Side-chain changes in a minibinder directed against FliJ

The target was the flagellar protein FliJ from Methylophaga: MSRSRKLDPVIEMARKATESELQKLGQQNALLQQEQFQLDDLLQYRAEYLSRFRQADPMVMTAKKALDLRSFLAKLDQAILSQESQVKSANEKVERQQKMWLQARNKEQAIDALMARYEATELKKQLKREQAEADEHTNGVWLRNRNK

The starting design was a minibinder of 71 residues: PRFSPEEAELFERPERFLARTREEERILEELLDEYPDVLDREDLPEIIERVFAAIDRSGGNREAIEAALRA

Folding the sequences together gives this model.
């Protein structure tokens, strides 16, 4: 069994690890996108709410309505801050998983390159043996003809 | 923007990846040339995984990598 073929179980394991890390990265990217959509929804809701408030008749604005507005906006802004933290956390997870995927791919590529080098070396040995056999045949024919 | 500009460049510019791959390939080839019987071990995939982990931990320290090979 050639040295390259002895590495077949090694490259198989490395390829599966690379695929597994890529699947995990896709899952983390989807979660990040979900968290970003939720943040965008909260920001849009805040803008729409303030727009409706500005169009309300200010002559009927009471101190109670103003305090209720401020209380609601404080709660909404707390939800936005919490969601911004979730987006940041999700982005950090994507970054860590990307590093894991790149490390797995780097290992896979190193093993592939070594296997390719072993294959090239074996091919070179085969060509050298074939040239040596051709030279021996030519020398035999030459010697036989010369004795005649 | 899920990736920094530097991270996106890495995905699209594999030269940095190839340089690291070539270093790991050279180290692994040197080890297998010095210890060729390792290729016949039934636990070869686990041995290779330990070697890569040692390269990452030690930055290429030969004694640490050889210890991982023998473990």
């Amino acid at each position: 069994m050639s040295r390259s073929r002895k590495l077949d179980p090694v490259i198989e394991m490395a390829r599966k690890a690379t695929e597994s890390e890529l699947q995990k990265l896709g899952q983390q990217n989807a979660l990040l996108q979900q968290e970003q959509f939720q943040l965008d929804d909260l920001l849009q809701y805040r803008a729409e709410y303030l727009s409706r408030f500005r169009q309300a008749d200010p002559m009927v604005m009471t101190a109670k309505k103003a305090l209720d507005l401020r209380s609601f906006l404080a709660k909404l802004d707390q939800a936005i801050l919490s969601q911004e933290s979730q987006v940041k956390s999700a982005n950090e997870k994507v970054e860590r998983q990307q590093k894991m995927w790149l490390q797995a791919r780097n290992k896979e590529q190193a093993i592939d390159a070594l296997m390719a080098r072993y294959e090239a070396t074996e091919l070179k040995k085969q060509l050298k043996r074939e040239q040596a056999e051709a030279d021996e045949h030519t020398n035999g024919v030459w010697l036989r003809n010369r004795n005649k | 923007p899920r990736f920094s500009p530097e991270e996106a460049e890495l995905f699209e510019r594999p030269e940095r990846f190839l340089a690291r791959t070539r270093e790991e390939e050279r180290i692994l080839e040197e080890l297998l040339d010095e210890y060729p019987d390792v290729l016949d071990r039934e636990d070869l995939p686990e041995i290779i995984e330990r070697v890569f982990a040692a390269i990452d931990r030690s930055g290429g320290n030969r004694e640490a990598i050889e210890a991982a090979l023998r473990a």

The site lay on helices from both ends of the target chain. Target residues Leu7, Val10, Met13, Ala110, Ile111 and Leu114 offered a nonpolar surface, accompanied by the polar Asn106 and the basic Arg3, Lys6, Lys107 and Arg117. The binder met it mainly through its second, third and fourth helices. All structures and effects on binding were computed, and none has been tested by experiment. Each round mutated the best design so far, termed the reference.

In round 1, Leu32Phe was predicted to bind more tightly than the starting design. Leu32, in the binder's second helix, had formed a backbone hydrogen bond with target Arg3. Phenylalanine kept that bond and also packed against target Leu7 and Leu114, suggesting that the larger ring covered nonpolar surface that leucine could not. Elsewhere, target Lys107 exchanged its salt bridge with binder Glu49 for one with Asp56, binder Phe3 left target Gln98, and binder Glu7 moved away from the like-charged target Glu95. This design became the reference.

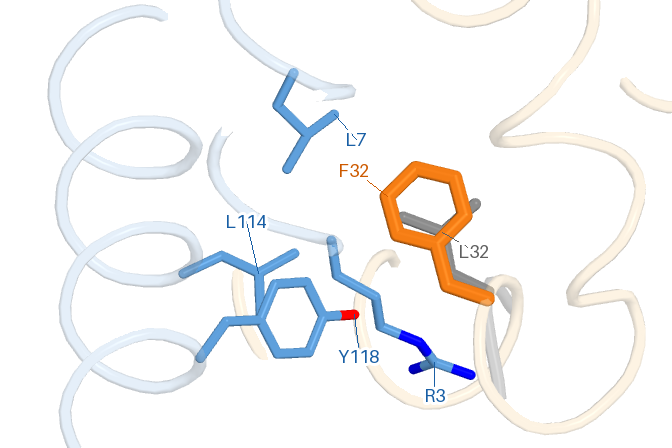
Leu32Phe beside target Arg3, Leu7, Leu114 and Tyr118, with the old side chain in gray, the new one in orange and target residues in blue. Dashes in these pictures mark polar contacts in a single prediction; the text counts only contacts that most of the models share.

In round 2, Thr21Ile underperformed in silico and was discarded. Both side chains at this second-helix position rested against target Gln109 and Ala110, while binder Leu10 lost its contact with target Leu102. The local contacts did not explain the decline.

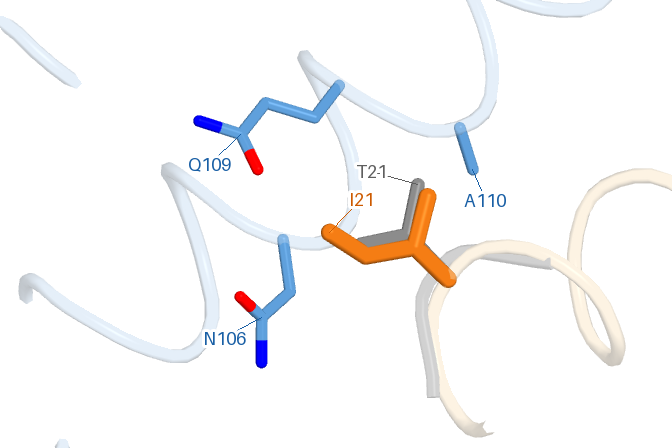
Thr21Ile with target Asn106, Gln109 and Ala110.

Round 3 introduced Leu69Ile, which scored about level with the reference and was not kept. Neither isomer, in the binder's fifth helix, made lasting contact with the target.

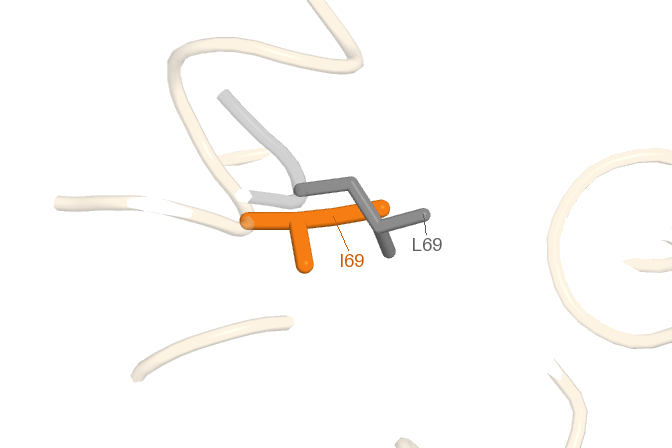
Leu69Ile, with no target residue near enough to draw.

In round 4, Glu25Leu + Phe32Tyr scored far below the reference and was rejected. Binder Glu25 had lain against target Ala113 and Leu114 and formed a salt bridge with Arg117, while binder Phe32 had covered target Leu7 and Leu114. The mutant could not be placed reliably on the target, so its contacts were unknown. Losing the charge pair or pushing a hydroxyl into a nonpolar patch could each have been costly, but the mutations were not tested separately.

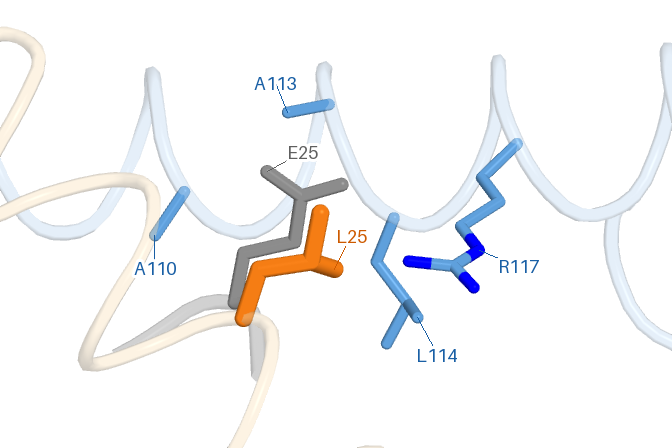
Glu25Leu with target Ala110, Ala113, Leu114 and Arg117.

In round 5, Phe3Tyr + Glu24Tyr was expected to enhance affinity, and both mutations joined Phe32 in the reference. Binder position 3, in a loop, had no persistent target contact before or after. In the second helix, Glu24 had only grazed target Asn106, Lys107 and Ala110, whereas tyrosine packed against Asn106 and Lys107. Binder Phe17 also gained a backbone hydrogen bond to target Asn106, although binder Leu10 and Pro45 lost contact with target Leu102 and Val10, respectively. A ring can lie along the aliphatic part of a lysine, which offers a plausible explanation, but neither mutation was isolated.

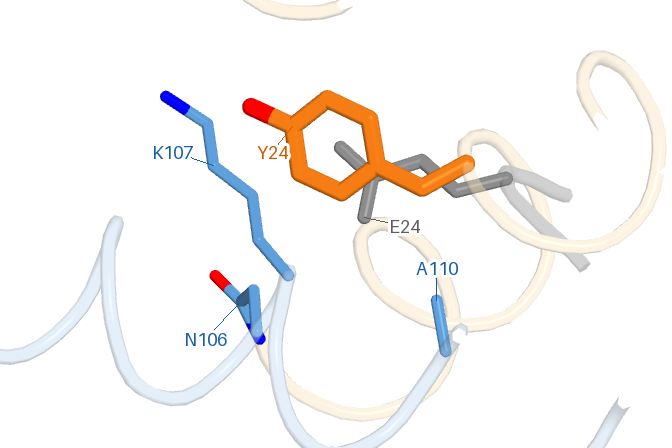
Glu24Tyr with target Asn106, Lys107 and Ala110.

Glu7Trp, in round 6, left predicted affinity essentially unchanged and was not retained. Glu7, in the binder's first helix, had no stable partner on the target, and even the large indole only brushed target Gln98. A new backbone hydrogen bond from binder Pro5 to that glutamine brought no evident benefit.

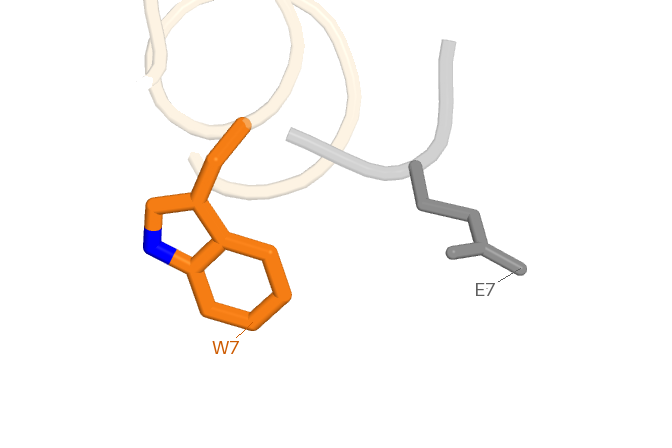
Glu7Trp, with the old binder superposed on the new pose and no target residue close enough to show.

In round 7, Phe17Val performed comparably in silico, so the reference stood. Phe17, in the binder's second helix, had touched target Leu102, Arg105, Asn106 and Gln109, whereas valine scarcely reached Asn106 and Gln109. The ring's broad contact with this largely polar patch apparently contributed little.

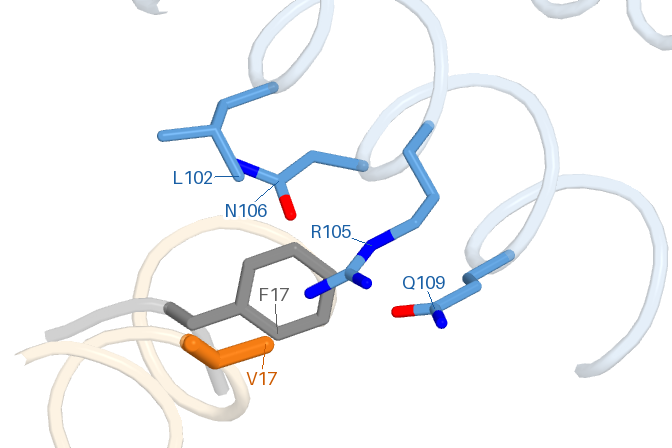
Phe17Val with target Leu102, Arg105, Asn106 and Gln109.

Round 8 tested Val51Ile, which was about equivalent by the score and was set aside. This position in the binder's fourth helix did not engage the target, with or without the extra carbon.

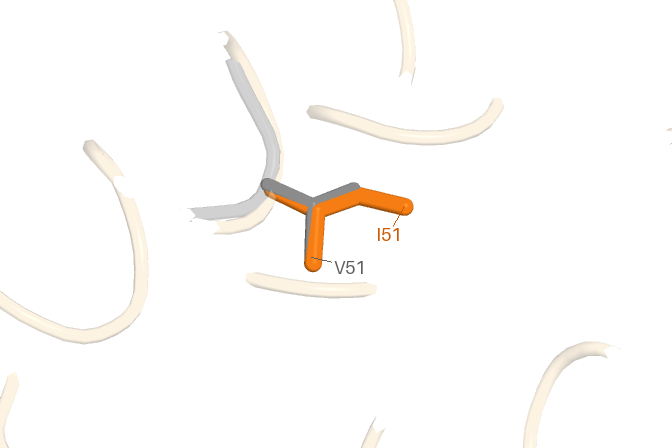
Val51Ile, with no target residue within drawing distance.

In round 9, Glu6Ala + Thr21Ile scored alongside the reference without replacing it. Alanine gave up the contact of binder Glu6 with target Trp101. Isoleucine, lacking a hydroxyl, replaced the hydrogen bond that Thr21 made to target Asn106 in this reference with packing, and stayed against Gln109 and Ala110. Binder Tyr24 gained contact with target Ala110, while binder Phe17 lost several interactions. Why Thr21Ile was tolerated here but not in round 2 remained unclear.

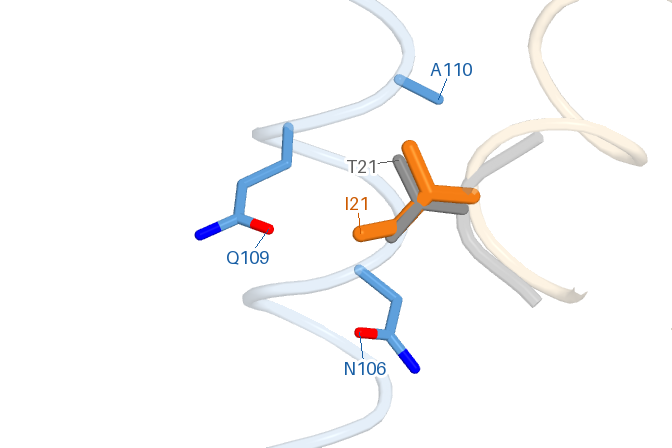
Thr21Ile beside target Asn106, Gln109 and Ala110.

Glu29Ala, in round 10, was predicted to bind about as tightly as the reference and was not adopted. Binder Glu29 had rested on target Leu114 and paired with Arg117, but alanine only skimmed these residues and Tyr118. The salt bridge seemed dispensable, perhaps because binder Glu25 paired with the same arginine.

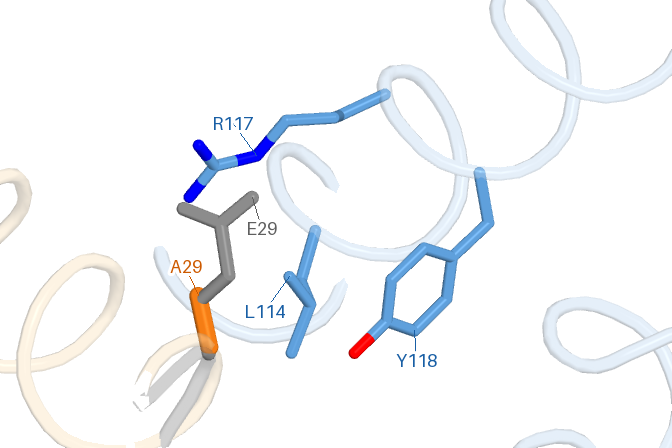
Glu29Ala with target Leu114, Arg117 and Tyr118.

In round 11, Ile48Val + Glu49Asn made no appreciable difference in silico and was dropped. Both shorter side chains in the binder's fourth helix kept their partners, target Val10 for position 48 and Met13 for position 49, which may explain the tolerance. Binder Glu7 gained a salt bridge with target Arg105, while binder Phe32 lost a contact it had acquired with target Tyr118.

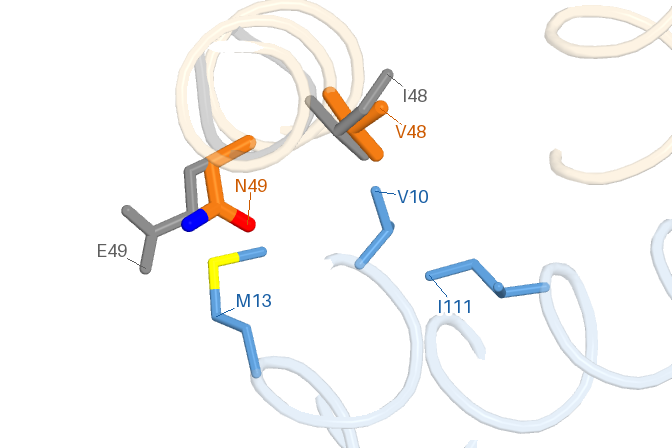
Ile48Val + Glu49Asn with target Val10, Met13 and Ile111.

Round 12 combined Phe17Val + Glu29Ala, which roughly matched the reference by the score and was not carried forward. Both smaller residues retained only glancing contacts, and packing was lost between binder Glu25 and target Arg117 and between binder Phe32 and target Tyr118. Even together, the two truncations carried no clear cost.

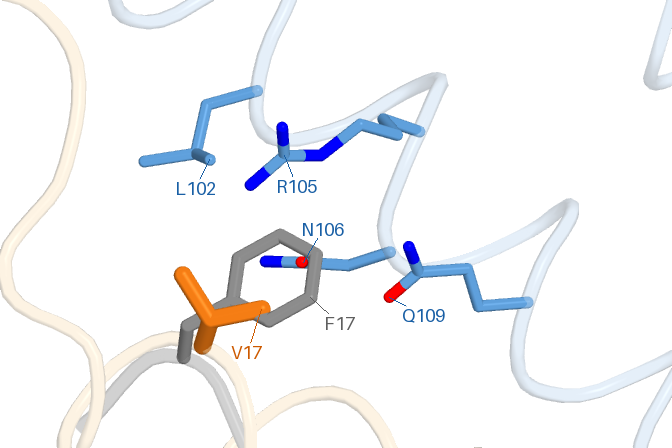
Phe17Val beside target Leu102, Arg105, Asn106 and Gln109.

In round 13, Ile65Val was not expected to alter affinity, and the reference remained. Neither residue at this fifth-helix position held a target contact, although binder Leu10 returned to target Leu102.

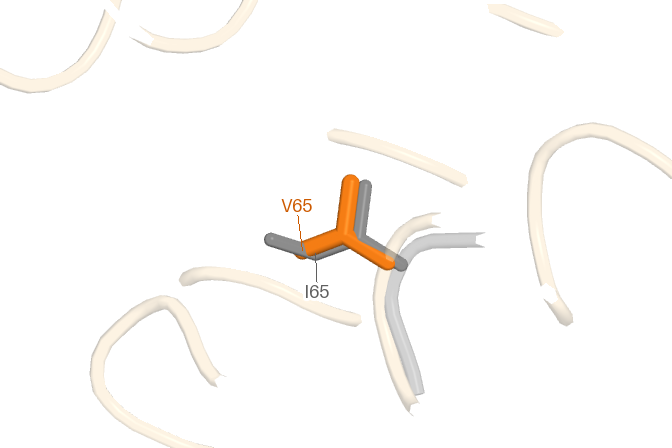
Ile65Val, with no target residue close enough to appear.

Glu9Gln + Glu49Val, in round 14, was neutral in silico and was not kept. Glutamine lost the marginal contact of binder Glu9 with target Leu102, and valine lay against target Met13 as glutamate had. Binder Glu7 and Leu10 gained contacts with target Trp101, to no apparent advantage.

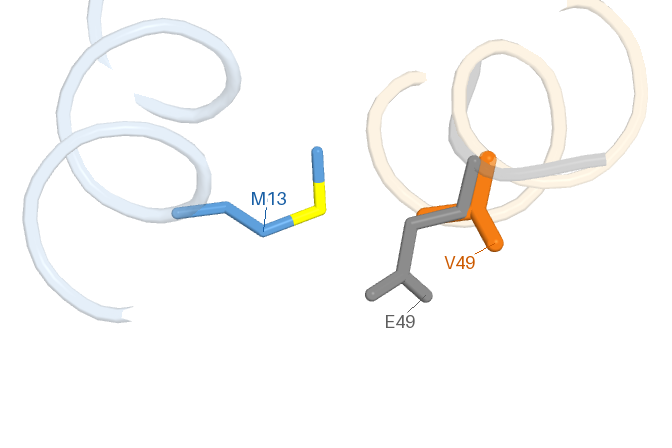
Glu49Val with target Met13.

In round 15, Phe17Tyr + Thr21Ile scored on a par with the reference, which was retained. Tyrosine formed hydrogen bonds with target Arg105 and Gln109 but kept the former ring's packing only at Asn106. Isoleucine again traded a hydrogen bond to target Asn106 for packing, and binder Arg20 left that residue. Gains and losses may have cancelled.

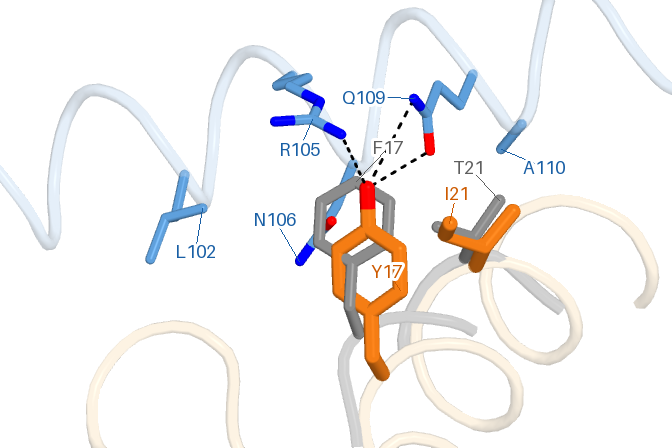
Phe17Tyr + Thr21Ile with target Leu102, Arg105, Asn106, Gln109 and Ala110.

In round 16, Tyr24Leu was predicted to bind similarly to the reference and did not displace it. Leucine preserved the packing against target Asn106 and Lys107 and added Ala110, while binder Phe32 lost target Tyr118. Nonpolar bulk therefore appeared sufficient at position 24, without a ring or hydroxyl.

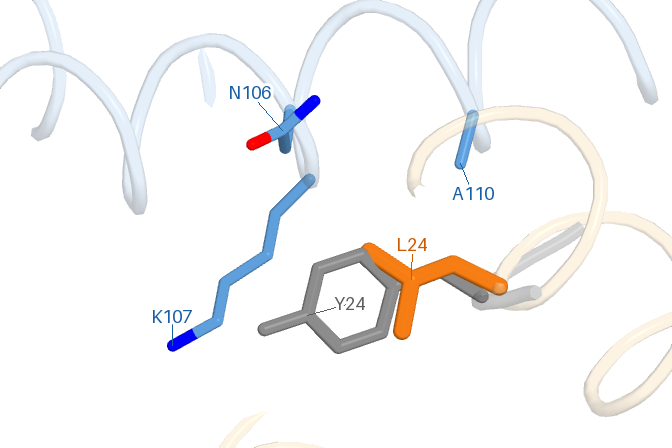
Tyr24Leu with target Asn106, Lys107 and Ala110.

The best design overall was that of round 5, carrying Phe3Tyr + Glu24Tyr + Leu32Phe. It scored far above the starting design, and its interface was modelled with confidence.

Its sequence was: PRYSPEEAELFERPERFLARTREYERILEELFDEYPDVLDREDLPEIIERVFAAIDRSGGNREAIEAALRA

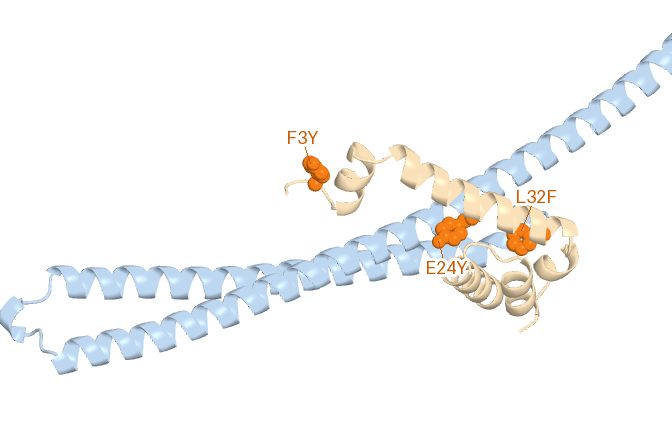
The final complex, with the target in pale blue, the binder in pale orange and side chains that differ from the start as orange spheres.

For this target, the predictions favored a binder whose second helix carries phenylalanine at position 32, against target Leu7 and Leu114, and tyrosine or leucine at position 24, against target Asn106 and Lys107. Binder Leu39, Leu44, Pro45, Ile48 and Phe52 completed the nonpolar face. Binder Glu25, Asp33, Asp40 and Asp56 paired with target Arg117, Arg3, Lys6 and Lys107, respectively, although most of these supporting positions were never varied. Binder positions 17, 29, 48 and 49 accepted smaller side chains, and conservative changes away from the interface offered nothing on their own. The predictions favored keeping threonine at position 21, where isoleucine was at best neutral, and above all avoiding leucine at position 25 together with tyrosine at position 32.